# Shaping a nanobody against a GIY-YIG domain

A threonine on one of the target's strands offers its hydroxyl to the binder amid a patch of tyrosine, valine and lysine, with a helix alongside. The target is a GIY-YIG domain-containing protein from Bacteroidota, possibly just one domain of it, and the binder is a 126-residue nanobody. All structures and outcomes here come from a predictive model, not from measurement, and real binding may differ.

Target: MEFIVYILFSESKNKFYIGYTSNLQERIIRHNQKSKGFTGNVKDWKVVYTQKHETKELAHKRELQIKSWKSRIKIKQLISKED

Starting nanobody: EVQLVESGGGVVQPGGSLRLSCAASGFTVRRYYMHWVRQAPGKGPEWVSSIDPNSGVTLYADSVKGRFTISRDNSKNTLYLQMNSLRPEDTALYYCARTWGLSLDILLNGKGFDYSSQGTLVTVSS

Here is the predicted structure of the unmutated complex.
């Protein structure tokens, strides 16, 4: 079983969201469908970065690492450097 | 100039296999989400599969999971769809498409692409 760290971007909110999941497809749908009134009725979240990990613990550690940057610049660099 | 040119369509019997190719020019396939989309006669577009630019995570519509495999060859700048155990309901025009990210509009509606190819017909019939 693989775990995926992902970054979402919303153009309308101009915001990033970092998380991890074992089922990216389901999670993307849930982020956009669960947002009835809660995440501001925004349905334009899109995945812009992923990274595979072998365990939940590795994925969670990476998620926390990325969140710890508190830096849009570093997040943008991460997204573009994987090209 | 961005171009996507697909090939590999044809007529095949139920249970058969086909491999579709989508050659890209004007951009590097590794830098974008790449997708396969199909449109059956008289129906709207249906998202089939996607491959992530960074880690190469693959995603599939429930209707094709376990039968279809998306892949890419970065040295040839080409996207592929291996279709096995084909069924009559897989009959459709298949095309490849590109986006910067993976949105819900793509997954649910098969829309929102930066660029798409013209399409290649796959017919599954006796």

Numbering is sequential along each chain, with no antibody scheme. Mutations are always in the binder, and each variant is compared with its parent, the best design so far.

## The binder's loops along the strands and helix

Asn54 rests against target Tyr49, and Val57 against target Ile4 and Lys52. Is Asn54 to Tyr with Val57 to Lys predicted to strengthen or weaken binding?

Prediction: Weaken it, so the parent stays. Tyr54 hydrogen-bonds to the backbone of target Val48 and Ile79, while Lys57 forms a salt bridge with target Glu2 but leaves Ile4. The new polar contacts may not repay that lost hydrophobic packing.

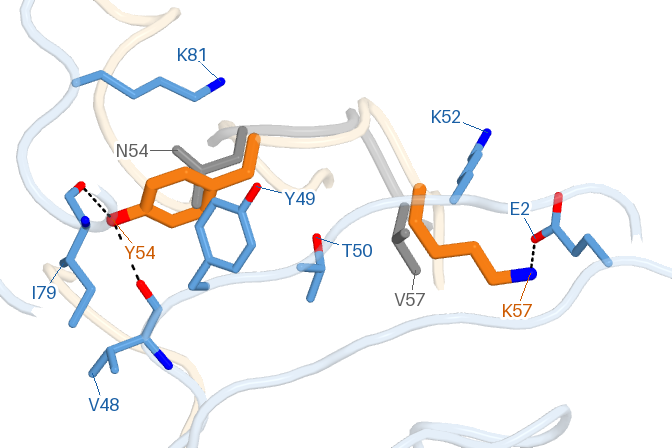
Asn54 to Tyr and Val57 to Lys near target Glu2, Tyr49 and Lys52, with old side chains gray, new ones orange and target residues blue. Throughout, dashed lines are the polar contacts of just the one model drawn; the text follows the consensus of the predictions, so the two can differ.

Leu102 touches target Ile28 and Val47, pairing backbones with the latter, and Leu104 lies on target Ile29 and Asn32. Does Leu102 to Gly with Leu104 to Phe favour binding or disfavour it?

Prediction: Strongly disfavours it. No reliable binding arrangement emerges. Glycine may strip away packing and loosen the loop, or phenylalanine may crowd the helix.

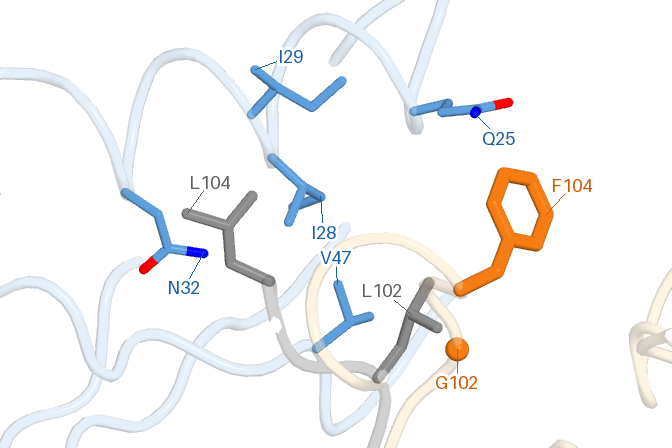
Leu102 to Gly and Leu104 to Phe near target Ile28, Ile29 and Val47.

Arg31 forms a salt bridge with target Asp83, while Pro53 has no lasting contact. Following Arg31 to Ser and Pro53 to Asp, how does the binder compare with its parent?

Prediction: It binds far worse. Its placement becomes uncertain, perhaps because serine gives up the charge pair or the loop needs proline's rigidity.

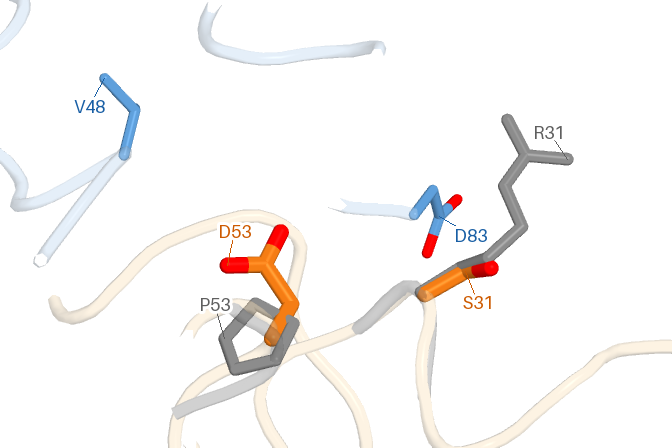
Arg31 to Ser and Pro53 to Asp, overlaid on the parent's pose near target Val48 and Asp83.

Asp52 hydrogen-bonds to target Thr50, and Gly56 grazes target Lys52. Should I expect Asp52 to Lys with Gly56 to Arg to boost binding?

Prediction: No, expect a steep decline. The complex cannot be modelled with confidence. Long, positive side chains plausibly clash with the strand or repel its lysine.

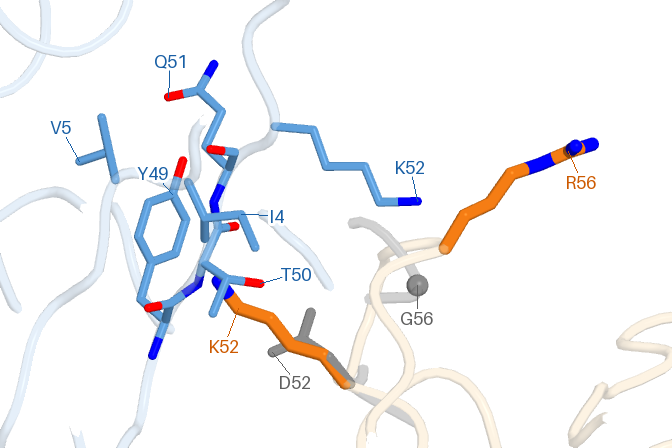
Asp52 to Lys and Gly56 to Arg, overlaid on the parent's pose near target Thr50 and Lys52.

Starting from those same contacts, does binding get worse or better with Asp52 to Lys and Gly56 to Ala?

Prediction: Much worse, most likely. Again the binder finds no clear position. Suspicion falls on the shared lysine, although it is never tested alone.

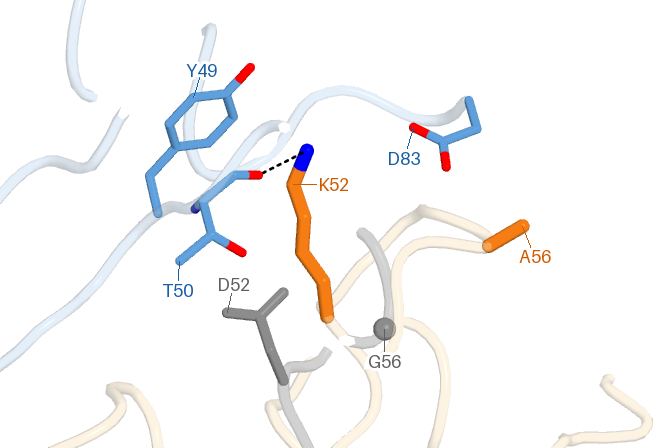
Asp52 to Lys and Gly56 to Ala with target Tyr49, Thr50 and Asp83.

Arg31 pairs with target Asp83, and Leu107 brushes target Ile28. Is Arg31 to Lys with Leu107 to Asp predicted to strengthen or weaken binding?

Prediction: Weaken it greatly. No dependable contacts can be read. Since lysine keeps the positive charge, a carboxylate beside the helix's hydrophobic isoleucine may be the larger problem.

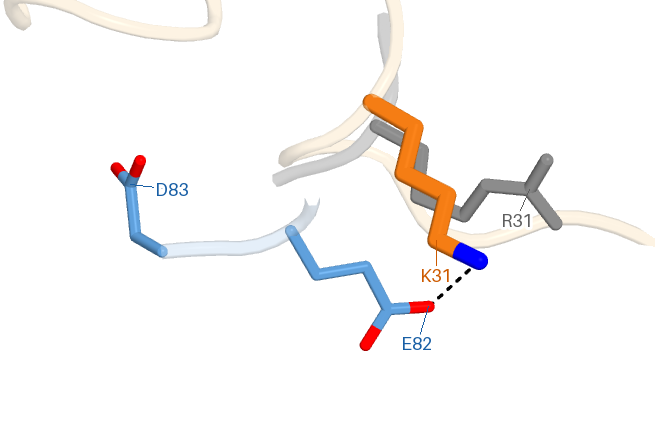
Arg31 to Lys with target Glu82 and Asp83.

Ser55 hydrogen-bonds to target Thr50 and touches Gln51 and Lys52, while Leu59 leans on target Gln25. Does Ser55 to Thr with Leu59 to Thr favour binding or disfavour it?

Prediction: Disfavours it heavily. The fit is left unresolved. A branched threonine might crowd the turn at 55 or fall short of the helix at 59.

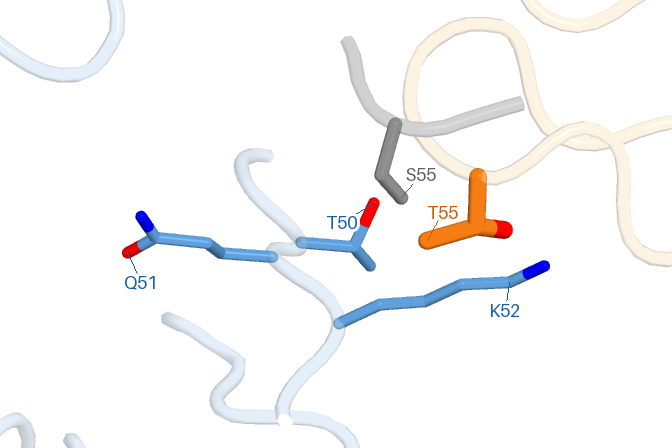
Ser55 to Thr with target Thr50, Gln51 and Lys52.

## The CDR2 turn and its neighbours

Asn54 sits against target Tyr49, and Gly56 skims target Lys52. Following Asn54 to Gln and Gly56 to Asp, how does the binder compare with its parent?

Prediction: It binds comparably, and the starting design remains the parent. Both new residues keep much the same contacts, and binder Ser55 gains a hydrogen bond to the backbone of target Thr50. The turn seems to tolerate these polar replacements.

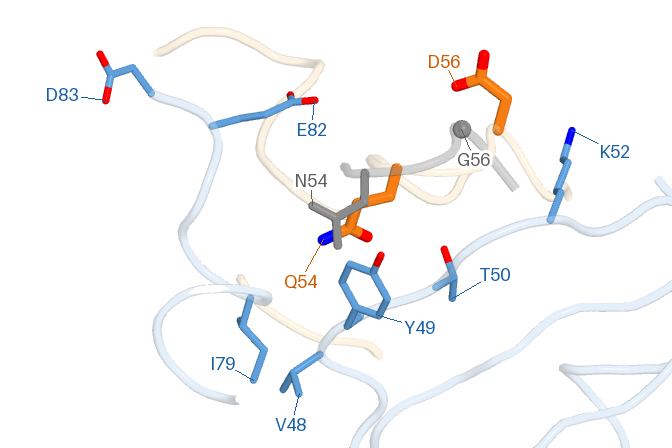
Asn54 to Gln and Gly56 to Asp near target Tyr49, Thr50 and Lys52.

Asp52 and Ser55 both hydrogen-bond to target Thr50. Should I expect Asp52 to Thr with Ser55 to Asp to boost binding?

Prediction: Yes, a boost is likely, and this variant becomes the parent. Thr52 keeps the bond to target Thr50, while Asp55 shifts to backbone-mediated hydrogen bonding with target Lys52. Binder Tyr33 also gains bonds to the backbone of target Val48 and Tyr49. Moving the negative charge toward the lysine may seat the loop better, though no salt bridge appears and neither mutation can be credited alone.

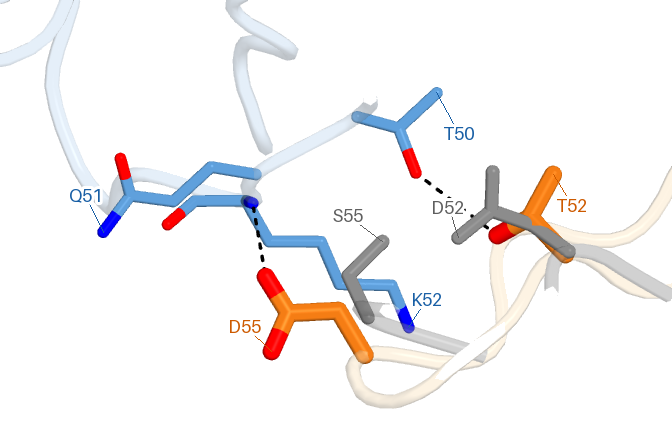
Asp52 to Thr and Ser55 to Asp beside target Thr50, Gln51 and Lys52.

Arg31 now only brushes the target's tail, while Val57 still rests on target Ile4 and Lys52. Does binding get worse or better with Arg31 to Asn and Val57 to Thr?

Prediction: Far worse, most likely. Asn31 makes only glancing contact. Thr57 keeps target Ile4 but loses Lys52, and binder Gly56 loses its backbone bond to that lysine. This looser hold may outweigh gains elsewhere, including a bond from binder Asn54 to target Glu82.

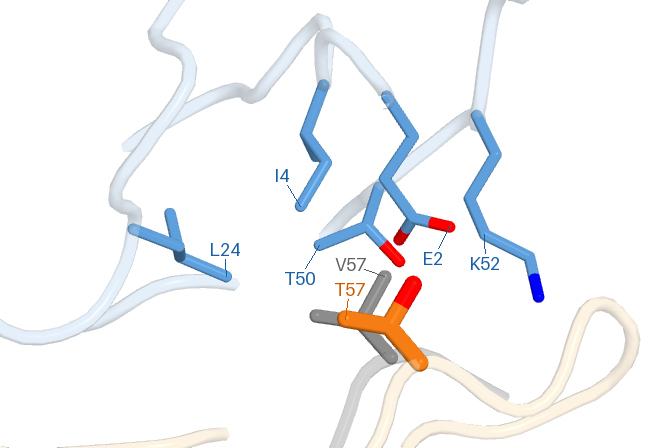
Val57 to Thr near target Ile4, Thr50 and Lys52.

## CDR3 and the edges of the site

Leu102 spans target Ile28 and Val47, and Leu104 covers target Ile29 and Asn32. Is Leu102 to Glu with Leu104 to Trp predicted to strengthen or weaken binding?

Prediction: Weaken it severely. No convincing complex forms. Burying a charge among hydrophobic residues is probably costly, and tryptophan may be too bulky for the helix surface.

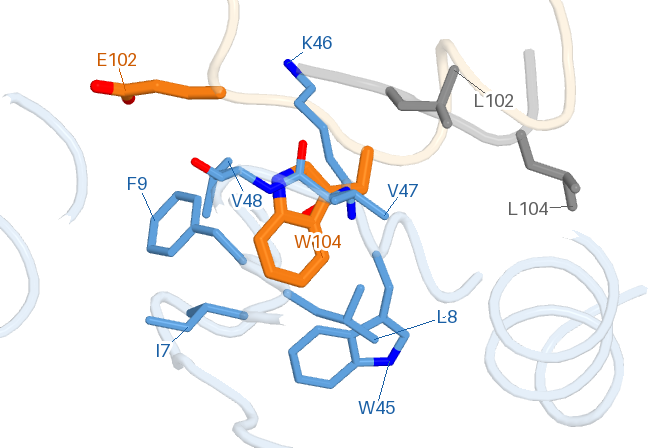
Leu102 to Glu and Leu104 to Trp, overlaid on the parent's pose with target Trp45, Lys46 and Val47.

Neither Trp100 nor Leu108 holds a persistent target contact in this parent. Does Trp100 to Thr with Leu108 to Glu favour binding or disfavour it?

Prediction: Favours it, and both mutations carry forward. Thr100 just reaches target Lys46, Glu108 stays unengaged, and binder Tyr33 loses its bond to target Val48. These contacts do not explain the gain.

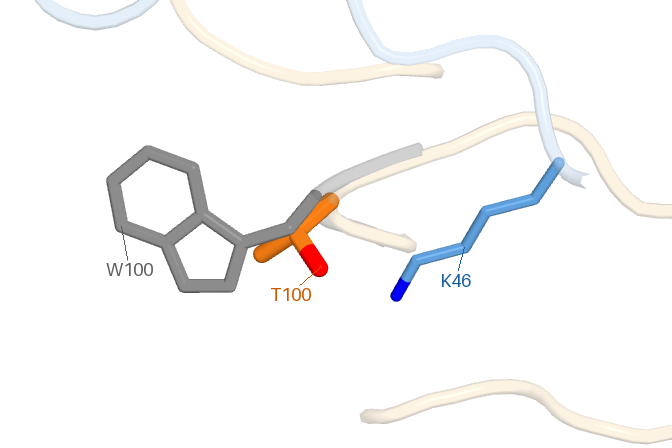
Trp100 to Thr beside target Lys46.

Arg31 now forms a salt bridge with target Glu82, and Thr100 grazes target Lys46. Following Arg31 to Tyr and Thr100 to Ile, how does the binder compare with its parent?

Prediction: It binds worse. Neither new residue engages the target consistently, so the lost charge pair is a plausible cause.

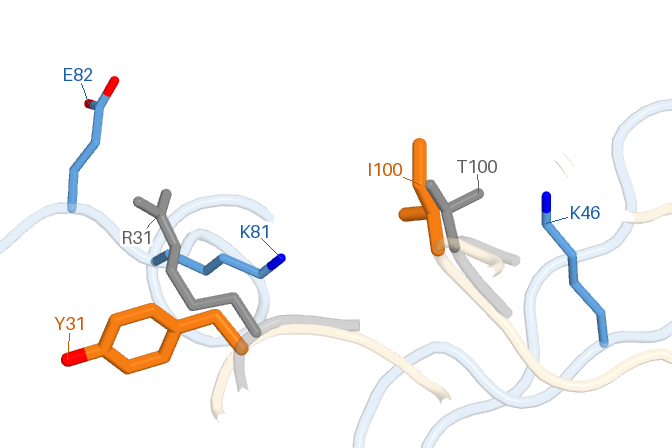
Arg31 to Tyr and Thr100 to Ile with target Lys46, Lys81 and Glu82.

Gly56 lightly touches target Lys52, and Leu59 lies against target Gln25. Should I expect Gly56 to Gln with Leu59 to Ala to boost binding?

Prediction: No, expect a large decline. Ala59 scarcely reaches target Gln25, and binder Arg31 and Asp55 lose packing. New hydrogen bonds, from the Gln56 backbone to target Lys52 and from binder Thr100 to target Lys46, apparently cannot compensate. Since an earlier variant tolerates aspartate at 56, shortening the leucine is the likelier cause.

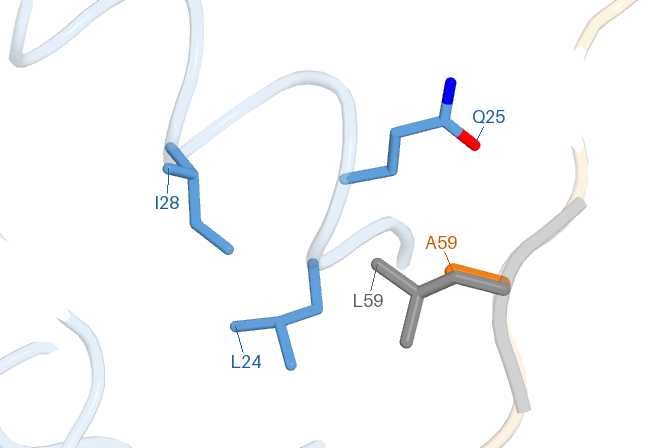
Leu59 to Ala near target Leu24, Gln25 and Ile28.

Leu102 contacts target Ile28 and Val47, while Ser103 only skims target Trp45 and Lys46. Does binding get worse or better with Leu102 to Ile and Ser103 to Thr?

Prediction: Better, most likely, making this the parent. Ile102 preserves the packing and backbone pairing, and Thr103 settles against target Lys46. Binder Thr100 hydrogen-bonds to that lysine, and binder Tyr33 regains its bond to target Val48. Beta-branched residues prefer extended backbones, which may steady the loop along the strand.

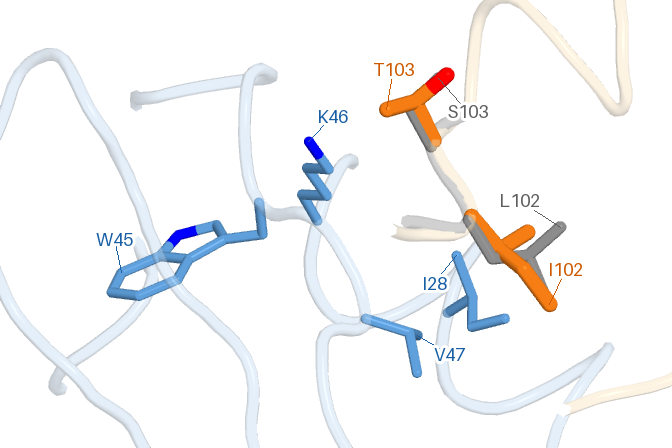
Leu102 to Ile and Ser103 to Thr near target Ile28, Lys46 and Val47.

Arg31 rests on target Glu82, and Ile102 on target Ile28 and Val47. Is Arg31 to Lys with Ile102 to Arg predicted to strengthen or weaken binding?

Prediction: Weaken it sharply, so the parent stays. The binder has no trustworthy placement. Like glutamate earlier, arginine at 102 probably brings charge to a spot suited to hydrocarbon, though Lys31 may contribute.

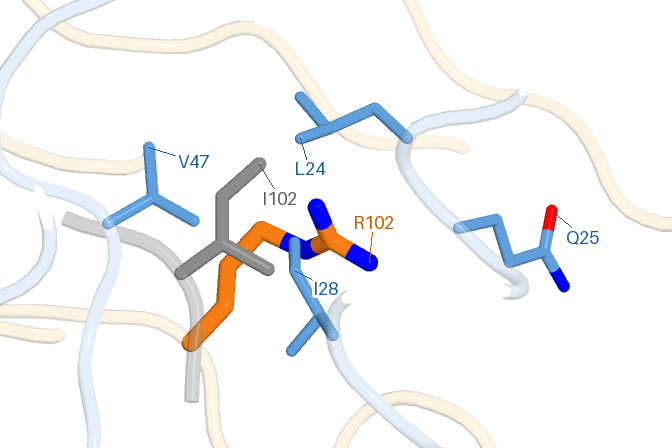
Ile102 to Arg with target Gln25, Ile28 and Val47.

## The whole interface

The best design combines Asp52 to Thr, Ser55 to Asp, Trp100 to Thr, Leu102 to Ile, Ser103 to Thr and Leu108 to Glu. It is predicted to bind far better than the starting nanobody, with a confidently modelled interface.

Final nanobody: EVQLVESGGGVVQPGGSLRLSCAASGFTVRRYYMHWVRQAPGKGPEWVSSITPNDGVTLYADSVKGRFTISRDNSKNTLYLQMNSLRPEDTALYYCARTTGITLDILENGKGFDYSSQGTLVTVSS

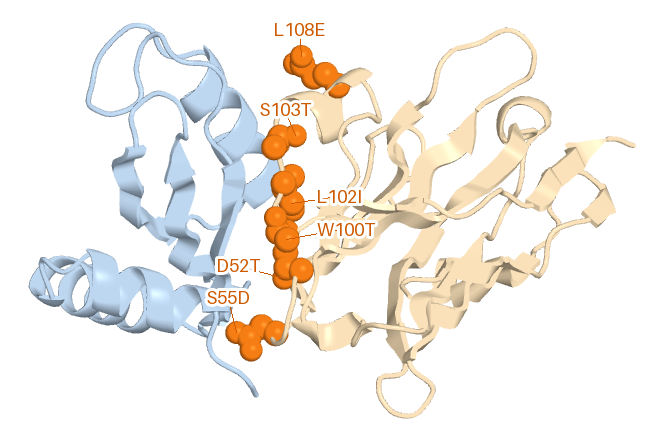
The final complex, with the target pale blue, the binder pale orange and side chains that differ from the start as orange spheres.

Along the target's strands, the predictions favour compact side chains and hydrogen bonds involving the backbone. Binder Thr52 meets target Thr50, Asp55 and Gly56 hold target Lys52, and Tyr33 bonds to the backbone of target Val48 and Tyr49. Threonines at binder positions 100 and 103 engage target Lys46.

Around these bonds, they favour aliphatic packing: Val57 on target Ile4, Leu59 on target Gln25, and Leu104 and Leu107 further along the helix. Ile102 links helix and strand while pairing backbones with target Val47. Binder Arg30 and Arg31 suit the target's acidic tail.

The changes to avoid, as far as paired mutations can show, are charge or glycine at binder position 102, large aromatics at 104, aspartate at 107, lysine at 52, polar residues at 57, shorter ones at 59, and replacing Arg31.